# Substitutions in a minibinder against urease accessory protein UreF

The target is UreF from Crossiella, possibly a single domain of it: MSTEFPRTSALLNAVELANSAPSPGRRRWQWRVGESALHLHAETNLIGCGAGLHYAQISLAAQGWSTLVTRFPDPLAPNRLATVEALDQREPTTDAVVLATAALTRLTARDGDTRAMSPALLHGLVAVAGGFGVALHALTEPGAGPDTLLALTTVNPDRRAARLATGEAVAAVLLAAETSGVRAELLGSGRVMWRARELLARAMALGAGTPQAVLRAAP

The starting design is a minibinder of 91 residues: MKKLFIGGIDLSKMKLSGSEKKKLKEVRKLLSSFRKFFKKVLKKLLKLKKKGKKKPVAKLNKKLIKKFRKKFAEVMNIERELRREIEEERK

Backbone model:
Amino acid sequence: MSTEFPRTSALLNAVELANSAPSPGRRRWQWRVGESALHLHAETNLIGCGAGLHYAQISLAAQGWSTLVTRFPDPLAPNRLATVEALDQREPTTDAVVLATAALTRLTARDGDTRAMSPALLHGLVAVAGGFGVALHALTEPGAGPDTLLALTTVNPDRRAARLATGEAVAAVLLAAETSGVRAELLGSGRVMWRARELLARAMALGAGTPQAVLRAAP
Amino acid sequence: MKKLFIGGIDLSKMKLSGSEKKKLKEVRKLLSSFRKFFKKVLKKLLKLKKKGKKKPVAKLNKKLIKKFRKKFAEVMNIERELRREIEEERK
């Protein structure tokens, strides 16, 4: 069972899946594959990089590999965003398999049986984002119909670590929604970010943080 | 065509060969059938967990893990072959 994905194969598969992660901008990151680890490099689009990092971790976990992630491992090389070590192999948990499967199924077109966002799911997604130090806010646009906008915000939006963590949270939230039958999509326009900031100002008052990413869930 | 990234390559921006289109179609079919299976299993797991039926949950979990291992390997192999073919044609 665990020998079906030797470490080298698992690392290559993890990069393949990670490169399919959602991204708000151009895909200009690079993965370097070592014997026991993956190394993620990029100058820009750290949100896309964070989503890829999460996909790599989920892929390795679903292949039975425990991981150690070191973020910004070299302060003198700020474009080295993360190292993901594949440590030990064991039977994967069902949860890891479920999330990796969600990542694969997100490659397919939305079908007609997606669900609306429930309050219980929303509370769970807030907790998922919170695990990365990222706040999640549901926004209602007047006259927008049944769509739910989800803004991911941080208090230190200019820091590269906050952007990377936001990307990780984006992936984790999208996968959690997918496993609950809700297809959410990462939106990539600056107009959306401006709109999210405006809606937050109306709803949340001071202290809501700065939107770094916006997702849309439509039934 | 909806944007699709295989191994970091945006396939919607490429003029694919007949062979590449066939592999892409195979990947999409494989993923679609796996998604249908996965949705059915998740619904069943949720029902069984609500009823507190631990033995059937464990059995279904083992079935899901086994199916994942086979299907994940198949998808990764075809995606890798497709990526290699695309890269080879652009040398």

The site is largely helical. Target residues Val97, Val98, Ala100, Leu104 and Leu107 form a nonpolar strip interspersed with threonines, beside a more polar area around Asn13, Glu16 and Gln63. The binder meets it with two helices and an N-terminal loop. All structures and binding outcomes here are computed, and none has been tested experimentally. Every substitution is made in the binder, and each variant is compared with the best design so far, called the working design.

## 1. Positions 5, 35, 38 and 64

Changing phenylalanine 5 to leucine, arginine 35 to tyrosine, phenylalanine 38 to leucine and leucine 64 to alanine appears to impair predicted binding greatly. In the first helix, binder Arg35 originally hydrogen-bonds to target Thr108 and forms a salt bridge with Asp111. Tyrosine lacks that charge, but the variant cannot be placed reliably, so the cause is uncertain. The starting design is kept.

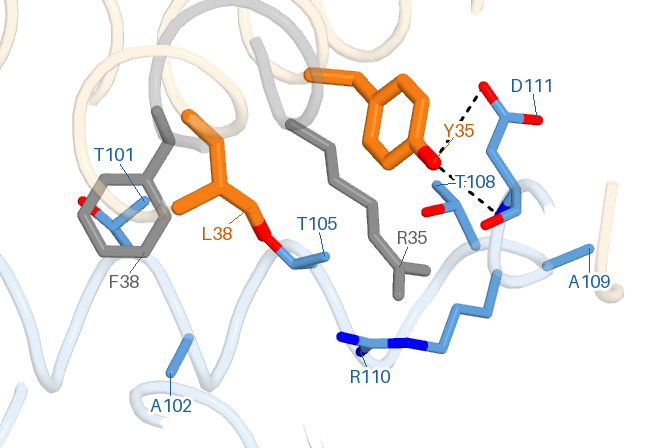
Arginine 35 to tyrosine and phenylalanine 38 to leucine, with old side chains gray, new ones orange, and target residues including Thr101, Thr108 and Asp111 blue. In every panel, a dashed line is a polar contact in that particular model; only those that persist from model to model count as bonds in the text.

## 2. Positions 5, 34, 35 and 79

Scoring phenylalanine 5, phenylalanine 34 and arginine 35 each to leucine, with glutamate 79 to proline, suggests much poorer predicted binding. Binder Leu34 loses contact with target Thr101 and Leu104, while binder Leu35 packs without arginine's polar bonds. Proline may also distort the second helix.

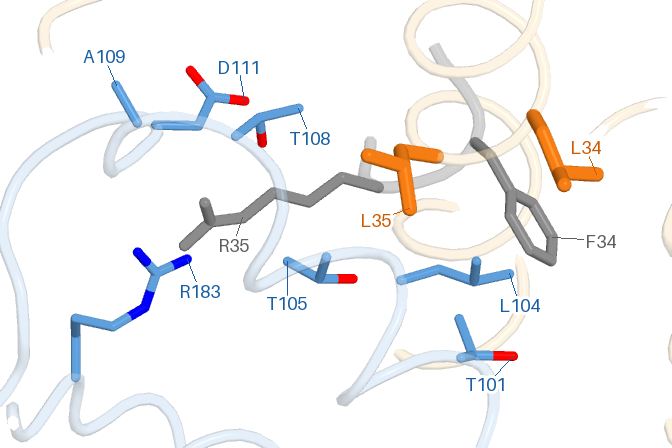
Arginine 35 and phenylalanine 34 to leucine, beside target Leu104, Thr105 and Thr108.

## 3. Positions 5, 68 and 76

The binder with phenylalanine 5 to methionine, phenylalanine 68 to aspartate and methionine 76 to valine is predicted to underperform the working design badly. Binder Phe68, on the second helix, normally rests against target Ala62, Val97 and Ala100. Aspartate makes no lasting contact and the binder sits differently, plausibly because a charge is costly to bury there.

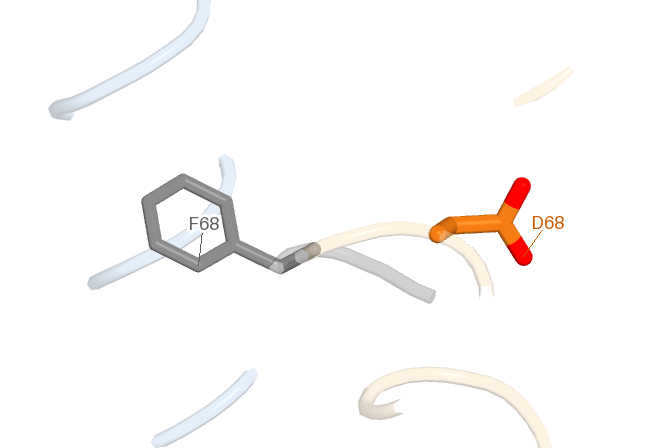
Phenylalanine 68 to aspartate, with the old binder overlaid on the new pose and no target residue close enough to draw.

## 4. Positions 31, 73, 79 and 83

Changing leucine 31 to glutamine, alanine 73 to valine, glutamate 79 to phenylalanine and arginine 83 to glutamine is expected to be highly detrimental to binding. No dependable pose emerges. Possible costs are a polar group where binder Leu31 meets target Leu104 and Leu107, and loss of the salt bridge from binder Arg83 to target Glu16.

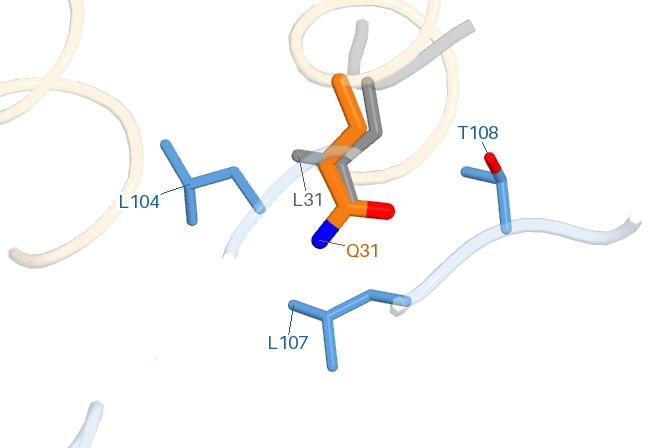
Leucine 31 to glutamine, near target Leu104, Leu107 and Thr108.

## 5. Positions 2, 31, 72 and 80

Changing lysine 2 to leucine, leucine 31 to methionine, phenylalanine 72 to tryptophan and arginine 80 to isoleucine appears to weaken modelled binding severely. Binder Phe72 lies among target Phe5, Asn13, Gln63 and Leu104, where tryptophan may be too bulky. Isoleucine also cannot reproduce binder Arg80's hydrogen bond to target Asn13. The pose is too uncertain to confirm either explanation.

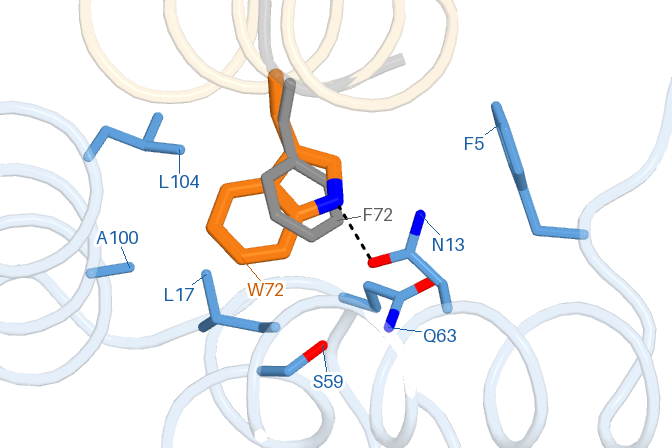
Phenylalanine 72 to tryptophan, among target Phe5, Asn13, Gln63 and Leu104.

## 6. Positions 5, 8, 38 and 43

Scoring phenylalanine 5 and glycine 8 to valine, phenylalanine 38 to methionine and lysine 43 to arginine suggests poorer predicted binding. In the binder's loop, Val8 gains packing against target Asn19 and Arg27, but position 5 loses its backbone hydrogen bond to target Ser20. Binder Met38 misses target Val98, and binder Arg43 approaches target Arg115, which may repel it.

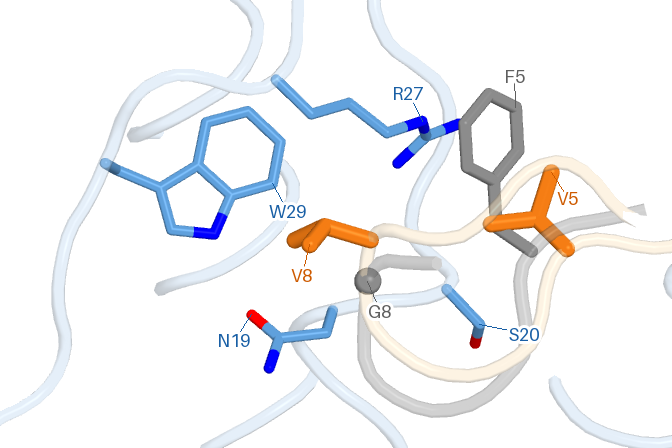
Phenylalanine 5 and glycine 8 to valine, beside target Asn19, Ser20 and Arg27.

## 7. Positions 68, 73, 80 and 83

The binder with phenylalanine 68 to histidine, alanine 73 to glycine, and arginines 80 and 83 to lysine falls far behind the working design in predicted binding. It adopts another pose, in which binder His68 only grazes target Thr101 and the other new residues find no stable partner. A more polar ring and a helix loosened by glycine could both contribute.

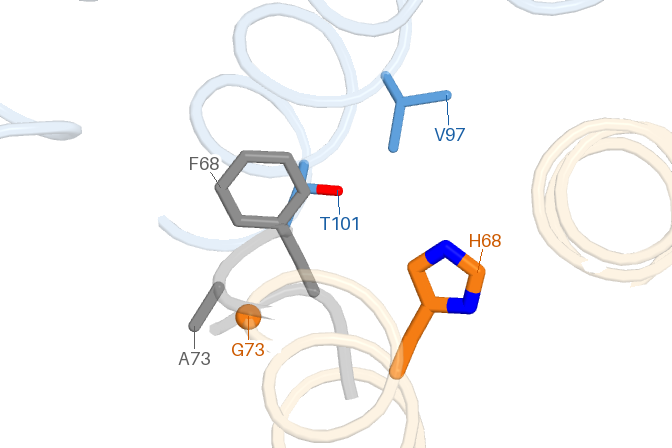
Phenylalanine 68 to histidine and alanine 73 to glycine, with target Val97 and Thr101 and the old binder overlaid on the new pose.

## 8. Positions 20, 76 and 83

Changing glutamate 20 and methionine 76 to alanine and arginine 83 to glutamate is predicted to be very harmful to binding. Binder Met76 originally covers target Asn13 and Glu16. Shortening it, while turning Glu16's salt-bridge partner into a like charge, may undermine this region, although the variant's placement is unresolved.

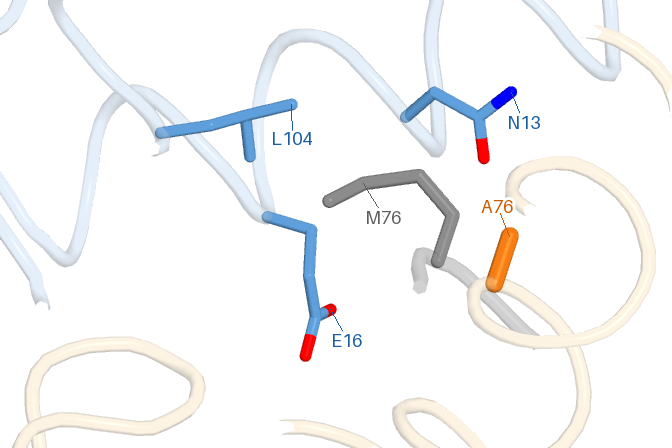
Methionine 76 to alanine, overlaid on the earlier pose near target Asn13, Glu16 and Leu104.

## 9. Positions 35, 42, 68 and 79

Changing arginine 35 to tryptophan, leucine 42 to phenylalanine, phenylalanine 68 to threonine and glutamate 79 to asparagine appears to impair computed binding greatly. Binder Thr68 reaches only target Val97, and binder Phe42 loses target Val98. The first helix also gives up its salt bridges to target Asp111 and Asp113, and new packing elsewhere seems not to compensate.

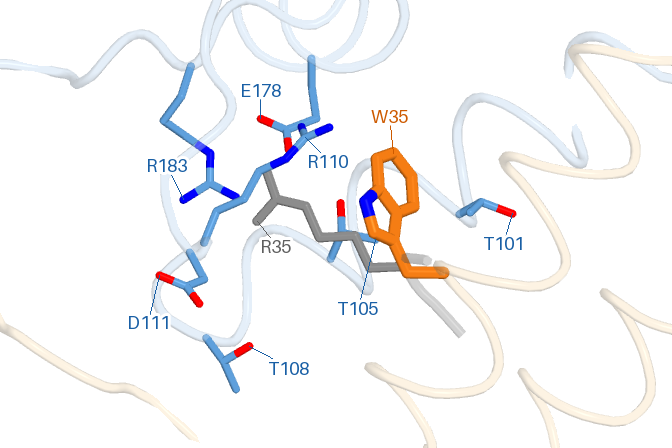
Arginine 35 to tryptophan, near target Thr101, Thr105 and Asp111.

## 10. Positions 69, 72 and 83

Scoring arginine 69 to histidine, phenylalanine 72 to tyrosine and arginine 83 to asparagine suggests far weaker predicted binding. The replaced arginines pair with target Glu4 and Glu16, respectively, so the lost charge may matter. Without a trustworthy pose, the tyrosine's role cannot be judged.

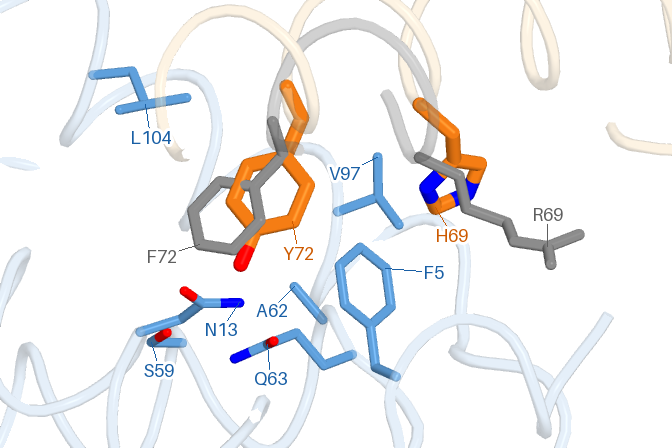
Phenylalanine 72 to tyrosine and arginine 69 to histidine, overlaid on the earlier pose near target Phe5, Ser59 and Gln63.

## 11. Positions 6, 65 and 72

The binder with isoleucine 6 to serine, isoleucine 65 to arginine and phenylalanine 72 to tyrosine is predicted to underperform the working design. It docks differently, with its Tyr72 against target Thr94 and Val98. Binder position 65 leaves target Pro92 for Thr105, near the like-charged Arg183, suggesting that the original nonpolar contact helps to locate the helix.

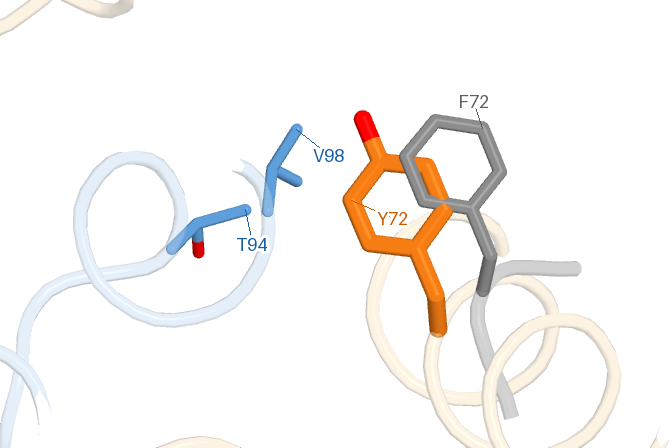
Phenylalanine 72 to tyrosine near target Thr94 and Val98, with the old binder overlaid on the new pose.

## 12. Positions 35, 38, 73 and 83

Changing arginine 35 to threonine, phenylalanine 38 to leucine, alanine 73 to tryptophan and arginine 83 to glutamine is expected to be strongly detrimental to binding. Target Asp111 and Glu16 lose their arginine partners, and tryptophan may crowd target Phe5. These remain conjectures because the modelled arrangement is unreliable.

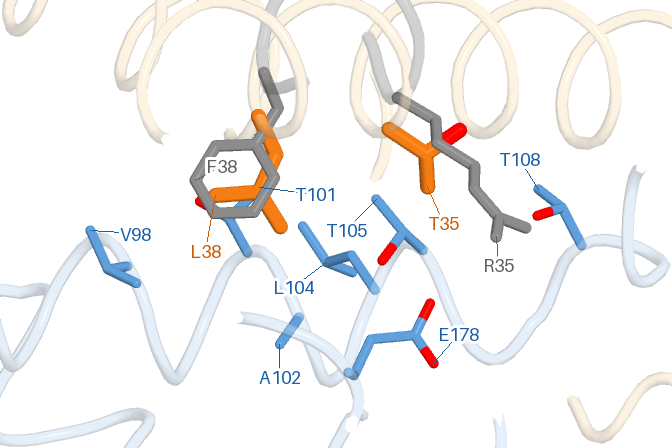
Arginine 35 to threonine and phenylalanine 38 to leucine, overlaid on the earlier pose near target Val98, Thr101 and Thr105.

## 13. Positions 7, 8, 38 and 83

Changing glycine 7 to threonine, glycine 8 to tyrosine, phenylalanine 38 to tryptophan and arginine 83 to alanine appears to impair predicted binding. Binder Trp38 keeps target Val98 and Thr101 and adds Thr105 and Thr179. However, binder Phe5 abandons target Ser20 and Arg27 for Leu17, Leu104 and Leu107, and the salt bridge to target Glu16 disappears. These losses may outweigh the broader packing.

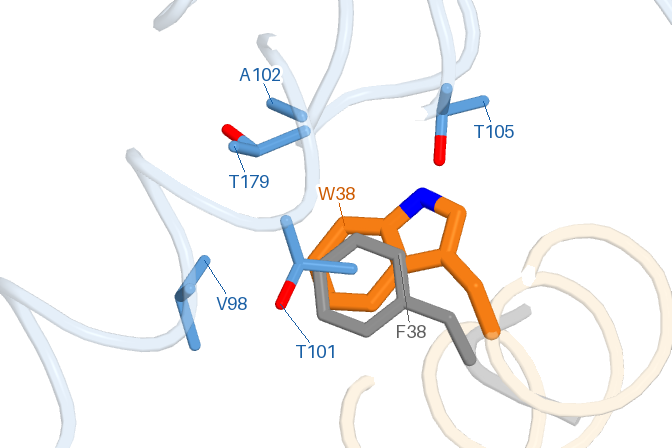
Phenylalanine 38 to tryptophan, among target Val98, Thr101, Thr105 and Thr179.

## 14. Positions 31, 34, 38 and 72

Scoring leucine 31 to lysine, phenylalanine 34 to tyrosine, phenylalanine 38 to glutamine and phenylalanine 72 to asparagine suggests much poorer computed binding. No convincing complex is obtained. Each substitution adds polarity to the face covering target Val98, Thr101 and Leu104, probably making it harder to bury.

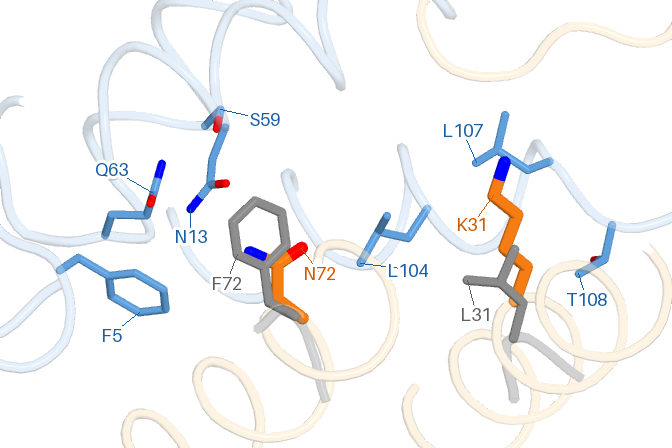
Phenylalanine 72 to asparagine and leucine 31 to lysine, overlaid on the earlier pose near target Gln63, Leu104 and Leu107.

## 15. Positions 2, 31 and 68

The binder with lysine 2 to asparagine, leucine 31 to threonine and phenylalanine 68 to tryptophan is predicted to fall far short of the working design, still the starting sequence. Binder Trp68 retains the earlier packing and hydrogen-bonds to target Thr101. The cost may instead lie in the first helix, where binder Thr31 scarcely reaches target Leu104 and binder Lys39 loses target Asp111.

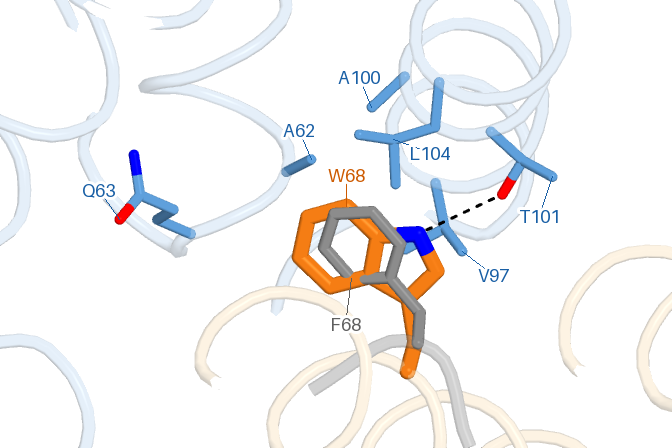
Phenylalanine 68 to tryptophan, among target Ala62, Val97, Ala100 and Thr101.

## 16. Positions 2, 34, 38 and 79

Changing lysine 2 to proline, phenylalanine 34 to isoleucine, phenylalanine 38 to valine and glutamate 79 to methionine is expected to benefit binding. Binder Met79 replaces a negative charge near target Glu16 with packing against Glu16 and Leu107, and binder Pro2 settles against target Ala109. The binder's smaller Ile34 and Val38 retain target Leu104 and Thr101, respectively, although some polar bonds from that helix lapse.

Relief of repulsion may help, but variants 2, 4 and 9 also remove this charge and fare badly, so no single substitution earns the credit. All four pass into the working design.

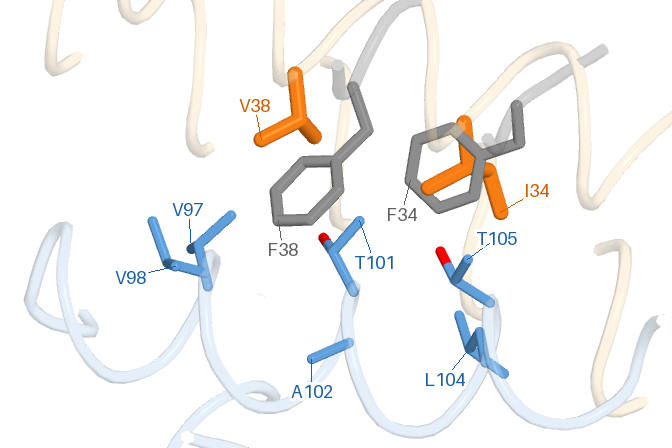
Phenylalanine 38 to valine and phenylalanine 34 to isoleucine, beside target Val98, Thr101 and Leu104.

## 17. Positions 3, 72 and 73

Changing lysine 3 to proline, phenylalanine 72 to tyrosine and alanine 73 to asparagine appears to improve predicted binding. Binder Tyr72 keeps its ring against target Gln63 and Leu104 while adding a hydrogen bond to Ser59. Binder Asn73 trades packing on target Phe5 for a hydrogen bond to Asn13. In the loop, binder Pro3 meets target Ala109, and binder Phe5 bonds backbone to backbone with target Leu107.

The new polar groups seem well matched to this area. Tyr72 also occurs in the poorer variants 10 and 11, however, so any benefit probably depends on the accompanying residues. This variant becomes the working design.

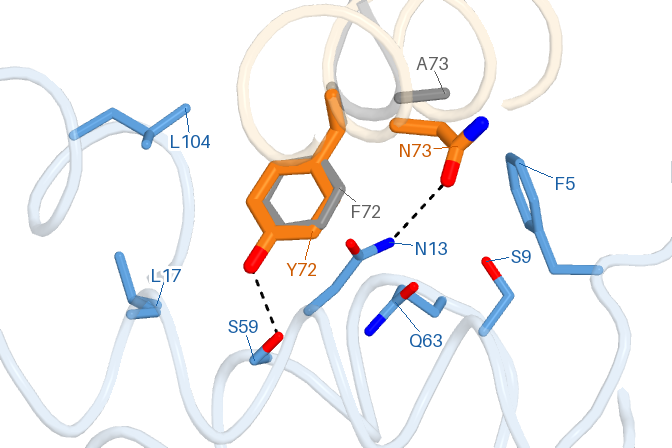
Phenylalanine 72 to tyrosine and alanine 73 to asparagine, near target Asn13, Ser59, Gln63 and Leu104.

## 18. Positions 5, 68 and 72

Scoring phenylalanine 5 to leucine, phenylalanine 68 to asparagine and tyrosine 72 to isoleucine suggests far poorer predicted binding. The binder shifts and loses its hydrogen bonds to target Ser59 and Leu107. Its Asn68 bonds to target Thr101, apparently a poor exchange for the ring's nonpolar packing. These substitutions are discarded.

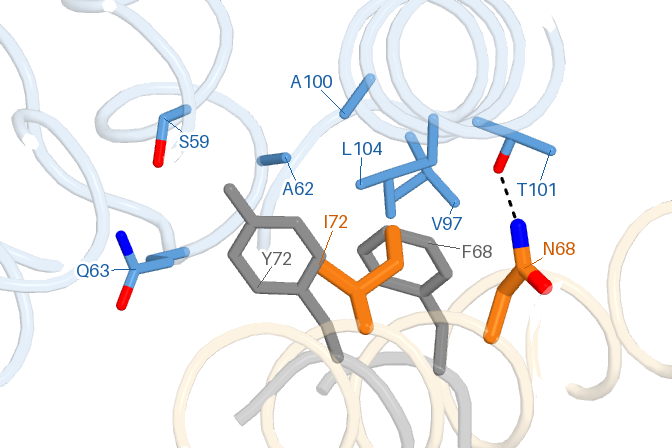
Tyrosine 72 to isoleucine and phenylalanine 68 to asparagine, near target Ser59, Val97, Thr101 and Leu104.

## The final design and the target's preferences

Variant 17, which includes the substitutions of variant 16, is the best overall: MPPLFIGGIDLSKMKLSGSEKKKLKEVRKLLSSIRKFVKKVLKKLLKLKKKGKKKPVAKLNKKLIKKFRKKYNEVMNIMRELRREIEEERK

Its interface is modelled with confidence, and its predicted binding is far better than that of the starting design.

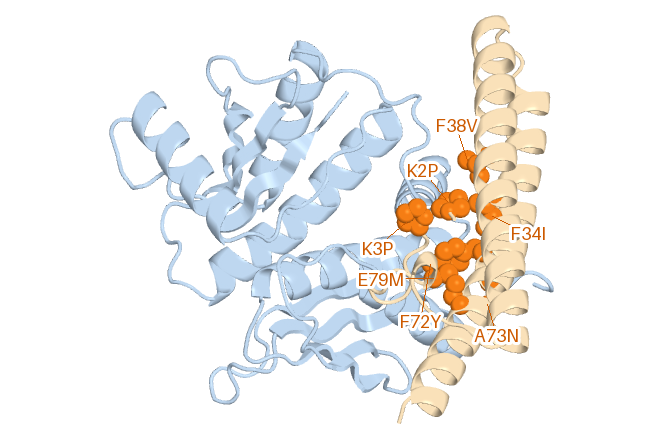
The final complex, with the target pale blue, the binder pale orange and side chains that differ from the start as orange spheres.

Because substitutions always come in groups, the preferences of individual positions are inferred. The predictions favor aliphatic side chains at binder positions 31, 34, 38 and 42, along the target strip from Val98 to Leu107, with no need for rings at 34 or 38. On the second helix they favor phenylalanine at 68 over target Ala62, Val97 and Ala100, tyrosine at 72 reaching target Ser59, and asparagine at 73 facing target Asn13. Around target Glu16, they favor binder methionines at 76 and 79 and arginines at 80 and 83.

The preferred binder also keeps Arg35, has prolines at 2 and 3, and retains the loop's Phe5 and Gly7, whose backbones hydrogen-bond to the target. The predictions argue against polar replacements at 31, small or charged residues at 68, negative charge near target Glu16, and loss of the salt bridge from binder Arg83.